Designing a nanobody against a Myroides TlpA family reductase

A tryptophan sits on a loop of this target, immediately before a pair of closely spaced cysteines. The protein is a TlpA family protein disulfide reductase from Myroides, and the binder is a nanobody directed at the surface around that tryptophan.

Target sequence: MGDKLPEFKGFTPEDKELTLSSFLEGKKLVLVDVWASWCGPCRQENPNVVKTYEDYHKLGFDIIGYSLDKDKVAWVKAIAADKLTWAQVSNLQFWKDPIVADYGIQGIPANYLIDGNGVIVAMDLRGNELGEKIKELLVK

Starting nanobody: QVQLVESGGGLVQAGGSLRLSCAASGFTDDDYYMAWYRQAPGKEREWVAAIEGFGSSTKYADSVKGRFTISRDNAKNTVYLQMNSLKPEDTAVYYCYVYDDGEYWGQGTQVTVSA

Folding the sequences together gives this model.
């Protein structure tokens, strides 16, 4: 807590470059969601993430998804199937992705809730804990 | 191309055990992910357990945690699902899943748990 999340760079399904710092411009509260199409527990949590986005997006909550896929077709199919309508990036490098080493990721799903300055306010929120923490930070 | 062969399904009484195997061949990459899914009649396919990457990290769905164990024999490229304390609710077709240069599914093996 109190530490800044390291920078990343990734590419959208449309091959547009996006960095964490550029995504954070003008944002109040952001979830960095590290997932993959092949990750069963990630897919199982995705409906909860969608619900949370629907509930809090207009109150200043946003999400950037960072995928550890290596097959673009599977990645894009999963985005559509799970209705992950927020910004999505990947370097398509599976476990060799720089974010794995840079963030010390041992497994996915992994997530980081950060403020507009990139300061970590919570990590690895799942299920009811995700919405409860976001409500705490954005409501009252 | 990756080929998957599941085995070990069958009929067992509640409280019993079965061990499923998924033998994989034809990998194009050393770096792959293996998991088990299941599909009960009239229900959507659901994730059961996974063994990740190069590590021995394992994950389980809440419904099977403490009863099922996933393991892997890297020399044989085989993943196992040890299923203990089986319940009628575990009745399903069990599918092996591999993510390598794409997604691959086995043909499925039937597990039936009688009351």
């Amino acid at each position: 807590m109190g530490d800044k999340l390291p920078e990343f760079k990734g590419f959208t399904p449309e091959d547009k470059e996006l960095t964490l710092s550029s995504f954070l411009e003008g944002k109040k509260l952001v979830l960095v969601d590290v997932w993959a199409s092949w990750c069963g527990p990630c897919r199982q949590e995705n409906p909860n993430v969608v619900k949370t986005y629907e509930d809090y997006h207009k109150l200043g909550f946003d999400i950037i998804g960072y995928s550890l896929d290596k097959d673009k077709v599977a990645w894009v199919k999963a985005i559509a199937a799970d209705k992950l309508t927020w910004a999505q990036v990947s370097n398509l490098q599976f476990w060799k992705d720089p974010i794995v080493a840079d963030y010390g990721i041992q497994g996915i799903p992994a997530n980081y809730l950060i403020d507009g300055n990139g300061v970590i306010v919570a990590m690895d929120l799942r299920g009811n804990e995700l919405g409860e923490k976001i409500k705490e930070l954005l409501v009252k | 191309q990756v080929q998957l062969v599941e085995s070990g399904g069958g009929l067992v009484q509640a409280g019993g055990s079965l061990r499923l195997s998924c033998a994989a061949s034809g990998f194009t990459d050393d770096d792959y992910y293996m998991a088990w899914y299941r599909q009960a009649p009239g229900k959507e396919r659901e994730w059961v357990a996974a063994i990740e990457g190069f590590g021995s990290s394992t994950k389980y769905a809440d419904s099977v945690k403490g009863r099922f164990t996933i393991s892997r024999d890297n020399a044989k490229n085989t993943v196992y699902l040890q299923m203990n304390s089986l319940k009628p609710e575990d009745t399903a077709v069990y599918y092996c899943y591999v993510y390598d240069d794409g997604e691959y599914w086995g043909q499925g093996t039937q597990v039936t748990v009688s009351a």

Residues are numbered sequentially along each chain, not by an antibody scheme, and CDR1 to CDR3 are the nanobody's binding loops. Every structure and outcome here is computed, so a mutant is judged by its predicted interface and never by a laboratory measurement. Each mutant is made from the running best and compared with it.

1. Problem: What does E103->A do in the binder's CDR3? Solution: The mutant ranks worse, and the starting design stays. The glutamate rests against target A74, but the alanine mutant cannot be placed reliably on the target. A shorter side chain may lose that contact, though there is no dependable structure to confirm it.

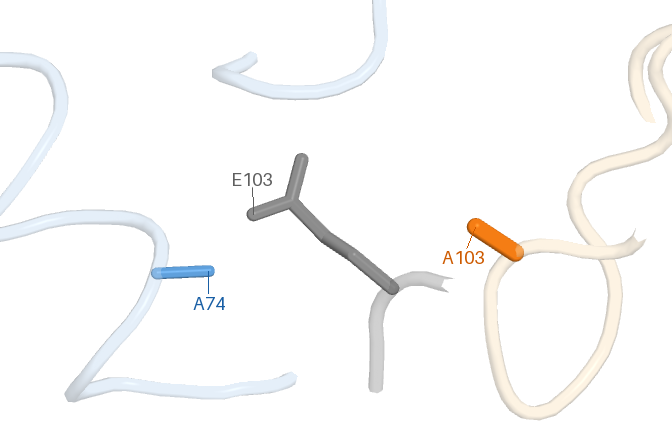
E103->A beside target A74, with the old side chain in gray, the new one in orange and target residues in blue. These views use one predicted model apiece and draw its polar contacts as dashes; the text goes by what most predictions agree on, which may be fewer bonds.

2. Problem: How does Y97->F, which removes a hydroxyl from CDR3, fare? Solution: It is a predicted loss and is dropped. The tyrosine lies against target W38, the tryptophan beside the cysteines. Phenylalanine keeps the ring, yet no trustworthy complex emerges, which suggests that the ring alone is not enough.

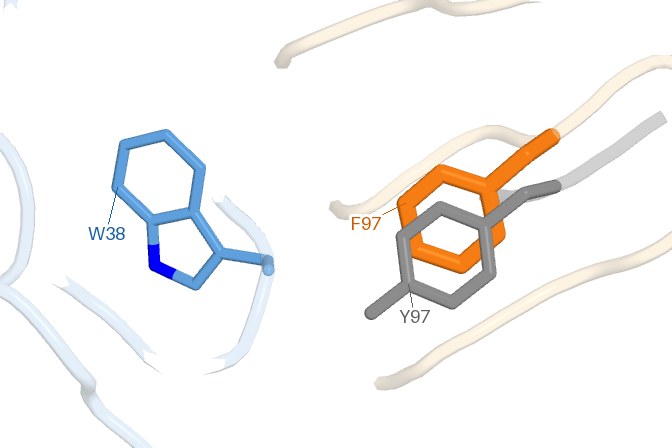
Y97->F next to target W38.

3. Problem: What comes of F54->P + D100->P, placing prolines in CDR2 and CDR3? Solution: The modelled interface improves, and both mutations enter the running best. Binder position 54 has no consistent target contact before or after. At position 100, proline gives up a salt bridge to target K70 but keeps the backbone hydrogen bond, while binder E103 gains a salt bridge to target K77. Prolines may help by stiffening the loops, but neither mutation can be credited separately.

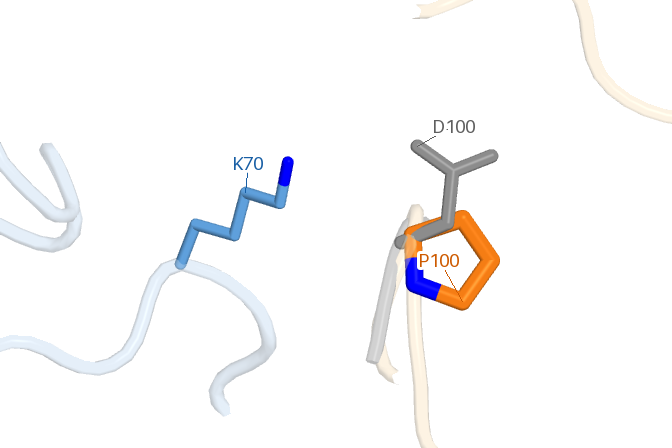
D100->P next to target K70.

4. Problem: What is the effect of Y99->S in CDR3? Solution: The mutant ranks far worse and is discarded. The tyrosine nestles against target W38, K70, D71 and F94, and hydrogen bonds to target D69 and the backbone of K70 and D71. Serine is probably too small to span this patch, and the mutant's placement is uncertain.

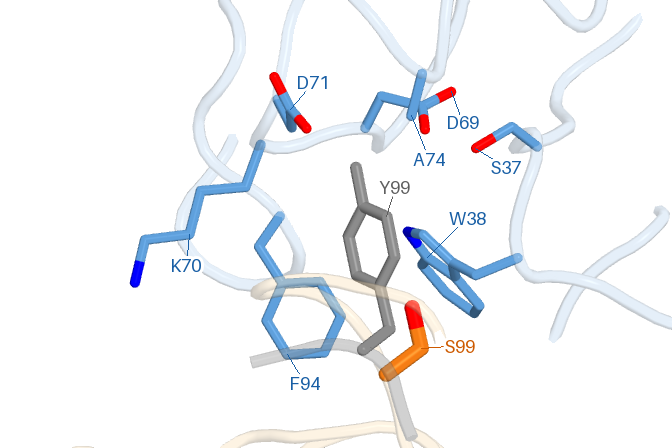
Y99->S among target S37, W38, D69, K70, D71, A74 and F94.

5. Problem: How does the design respond to E52->Q in CDR2? Solution: This is a predicted gain, and it is carried forward. Glutamate only grazes target W38 and W95, whereas glutamine settles against target W95, G107 and I108 and hydrogen bonds to the I108 backbone. A neutral amide can donate a hydrogen bond and plausibly suits this largely nonpolar patch better than a charge does. Elsewhere, binder D31 gains contact with target W95 and a salt bridge to target K96, while binder D31, Y33 and K59 lose hydrogen bonds.

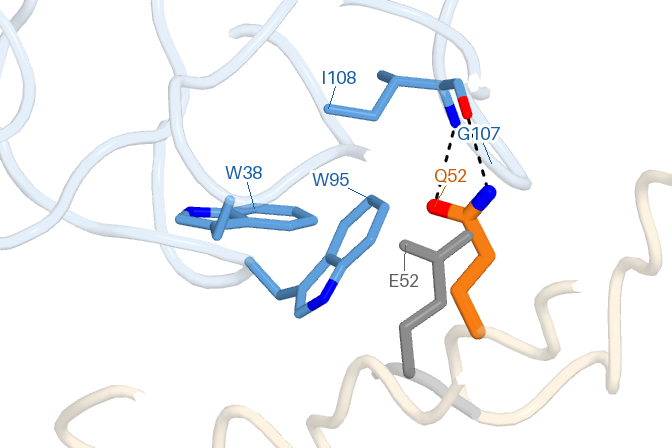
E52->Q with target W38, W95, G107 and I108.

6. Problem: Where does Y32->E in CDR1 leave the design? Solution: The ranking is essentially unchanged, so tyrosine stays. A backbone hydrogen bond to target W95 gives way to contact with target F94, and binder Y99 picks up contact with target K70. These changes may simply cancel.

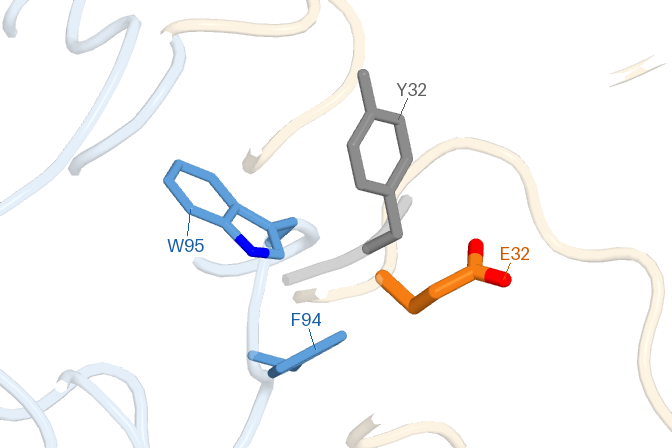
Y32->E near target F94 and W95.

7. Problem: What happens with Y97->H in CDR3? Solution: The modelled interface deteriorates sharply, and the mutation is rejected. Both rings only brush target W38, so local contacts do not explain the drop. The effect may be indirect, since binder D31 loses its hold on target W95 and K96, and binder P100 loses its hydrogen bond to target K70.

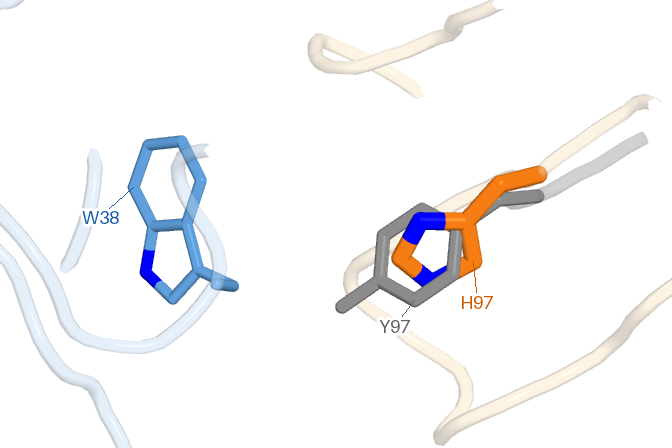
Y97->H beside target W38.

8. Problem: How does Y99->E, an acid in CDR3, compare? Solution: It is a far poorer predicted binder and is set aside. Glutamate still touches target W38 and F94, as tyrosine does in the running best. Binder D101 gains a salt bridge to target K70, but binder P100 loses its hydrogen bond there, and binder D31 parts from target W95 and K96. A flexible acid is probably a poor substitute for a ring between aromatic neighbours.

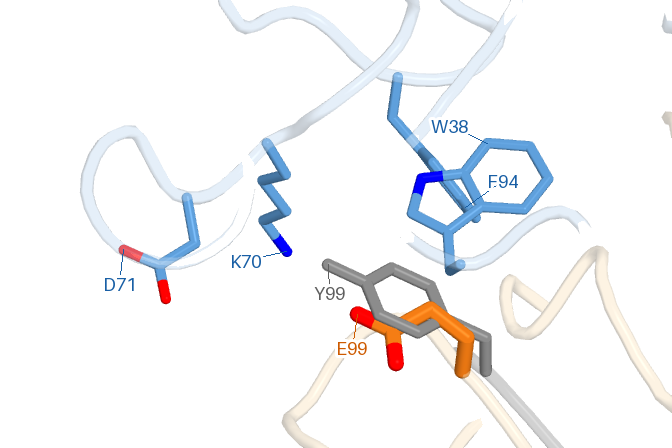
Y99->E with target W38, K70, D71 and F94.

9. Problem: What about the neutral Y99->Q at the same position? Solution: The result is another large predicted loss, and tyrosine remains. Glutamine reaches target W38 but not F94. Binder D101 again pairs with target K70, and binder D31 loses its salt bridge to target K96. Since serine, glutamate and glutamine all fare badly, the missing tyrosine is a likelier cause than charge alone.

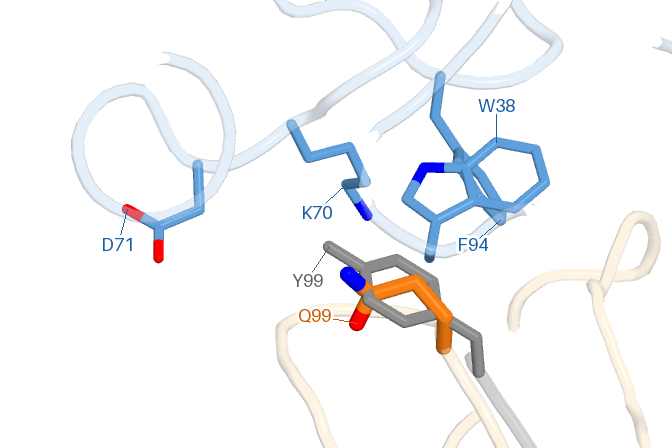
Y99->Q with target W38, K70, D71 and F94.

10. Problem: What does D101->W do in CDR3? Solution: The mutant ranks worse and is not kept. Aspartate sits at the edge of target K70's reach, while tryptophan finds no lasting partner, and binder P100 loses its hydrogen bond to that lysine. Either added bulk or the removal of a nearby negative charge could be responsible.

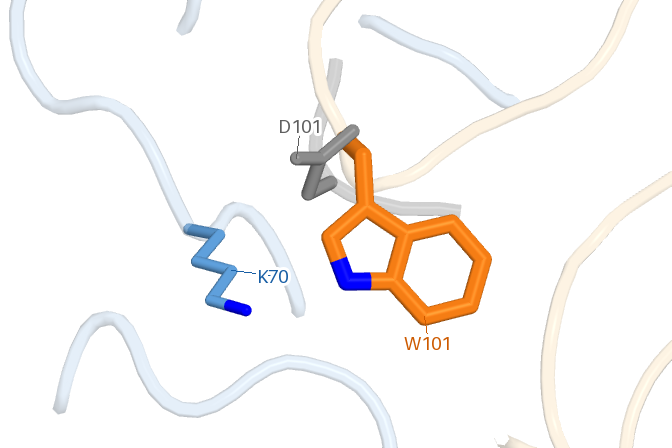
D101->W near target K70.

11. Problem: How does Y33->L fare in CDR1? Solution: The modelled interface deteriorates, so the running best stands. Tyrosine covers target W38, C39 and P41 and hydrogen bonds to the backbone of target G40. Of these, leucine reaches only W38. Binder Q52 and Y97 also close in on that tryptophan, but apparently cannot compensate for losing a flat ring with a polar group.

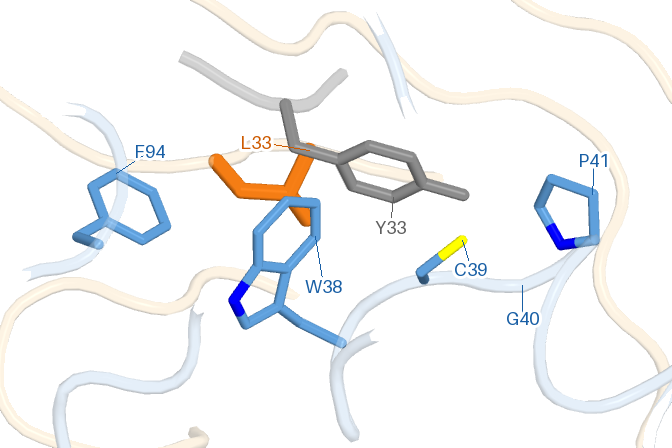
Y33->L among target W38, C39, G40, P41 and F94.

12. Problem: What follows from Q52->I + Y97->F, spanning CDR2 and CDR3? Solution: The pair ranks far worse, and neither mutation is retained. No reliable arrangement of the complex is predicted. Isoleucine removes an amide that fits against target W95, G107 and I108, and Y97->F is unfavorable on its own in the starting design. Their shares of this loss cannot be separated.

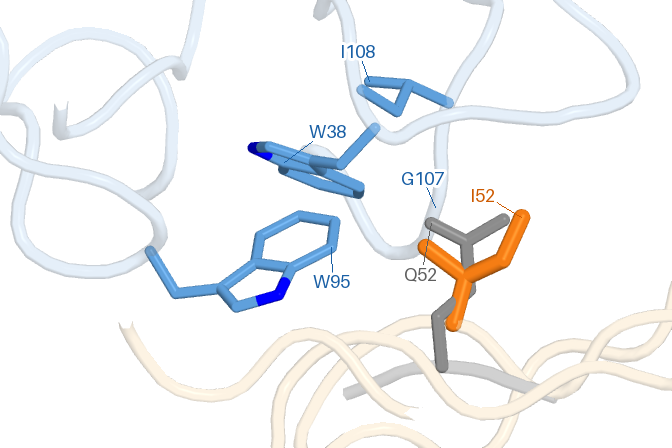
Q52->I, laid onto the earlier design's pose, with target W38, W95, G107 and I108.

13. Problem: What is the effect of Y32->L in CDR1? Solution: The mutant ranks about level with the running best, which stays. Leucine loses the backbone hydrogen bond to target W95 and makes no regular contact, while binder S57 meets target Q106. Together with the glutamate result, this suggests that binder position 32 is tolerant.

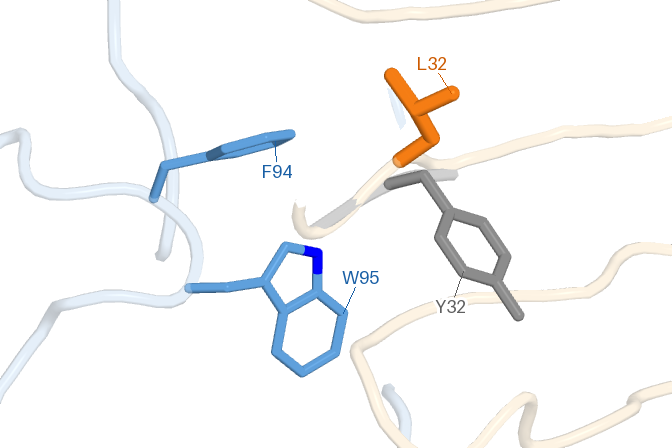
Y32->L near target F94 and W95.

14. Problem: How does the design respond to G55->A in CDR2? Solution: It is a better predicted binder and becomes the running best. Glycine scarcely reaches target Q106, whereas alanine sits against it. The added methyl group may fill a small gap or steady the loop, and the gain comes even though binder D31 loses its salt bridge to target K96.

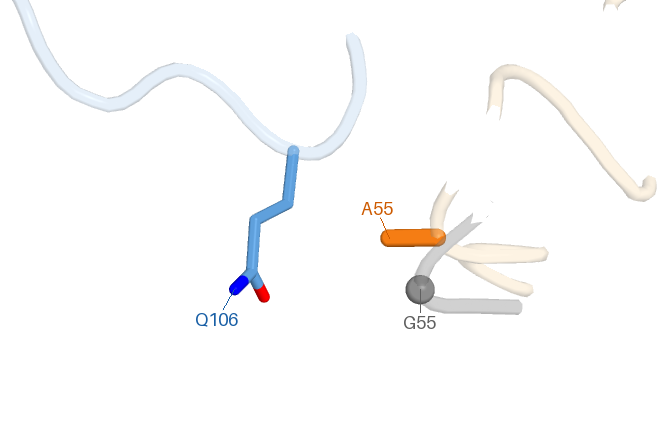
G55->A beside target Q106.

15. Problem: What happens with Y33->H in CDR1? Solution: The mutant ranks better and is carried forward. Histidine keeps contact with target W38, gives up target C39 and the hydrogen bond to target G40, and reaches target F94. Binder D31 regains target F94 and its backbone hydrogen bond to target K70, while binder Q52 meets target W38. Given leucine's result, a compact, polar aromatic ring seems to suit this spot.

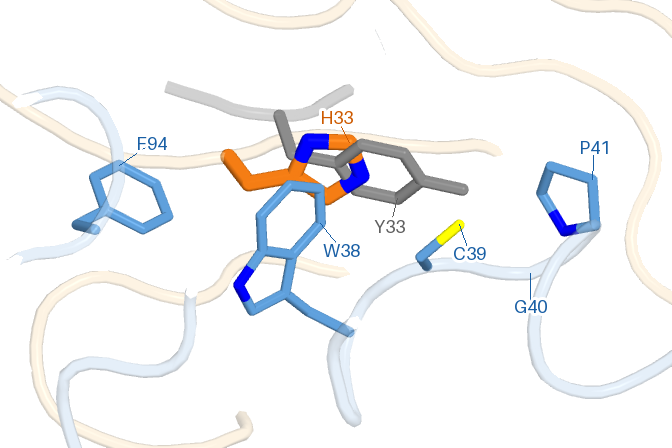
Y33->H among target W38, C39, G40, P41 and F94.

16. Problem: What does G102->R do in CDR3? Solution: It brings a predicted loss, and glycine stays. Glycine lies just within reach of target D71, but arginine forms no stable contact despite its opposite charge. Binder Y99 loses its hydrogen bond to target D69, and binder D31 its bond to target K70, suggesting that the large side chain disturbs neighbouring interactions.

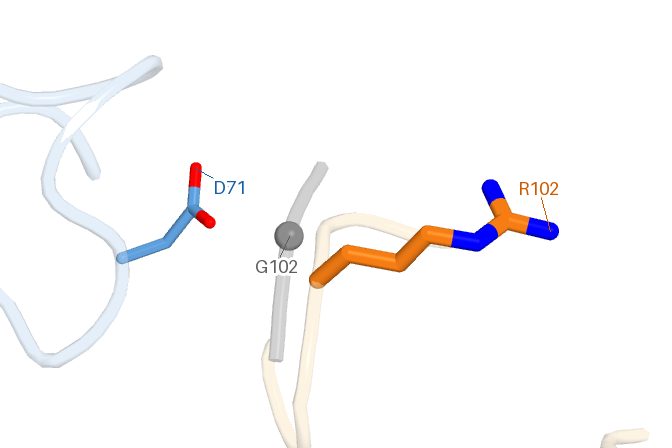
G102->R near target D71.

The best design overall is mutant 15, carrying Y33->H + E52->Q + F54->P + G55->A + D100->P. It ranks far better than the start, and its interface is predicted with confidence.

Final nanobody: QVQLVESGGGLVQAGGSLRLSCAASGFTDDDYHMAWYRQAPGKEREWVAAIQGPASSTKYADSVKGRFTISRDNAKNTVYLQMNSLKPEDTAVYYCYVYPDGEYWGQGTQVTVSA

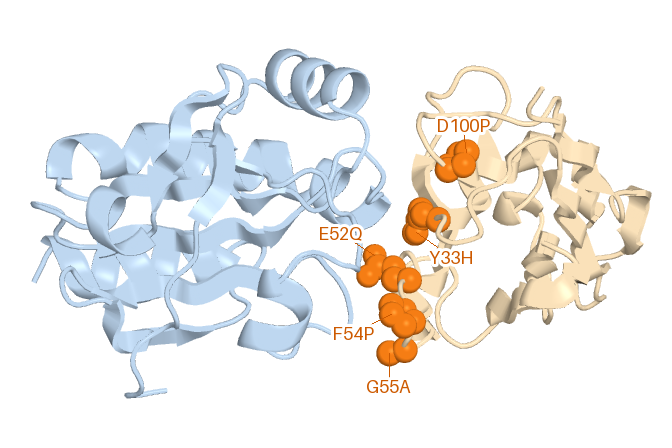
The whole final complex, with the target in pale blue, the binder in pale orange and side chains that differ from the start as orange spheres.

What does this target want from a binder? The predictions favor rings against its aromatic residues W38 and F94. Binder Y99 is central, touching both while hydrogen bonding to the target's D69 to D71 loop. Binder position 97 also does best with tyrosine, and position 33 with histidine, among the residues tried.

In CDR2, the predictions favor a neutral glutamine at 52, which hydrogen bonds to the backbone of target I108, and a small alanine at 55 against target Q106. Binder prolines at 54 and 100 are favored as a pair. Target K70 is held by a salt bridge from binder D29 and by the backbones of binder D31 and P100, while framework W47 covers target G40 and P41, although D29, D31 and W47 are untested.

The changes to avoid in the binder are replacing Y97 or Y99, putting leucine at 33, trimming E103 to alanine, and adding bulky side chains at 101 or 102. Position 32 appears to leave room for choice.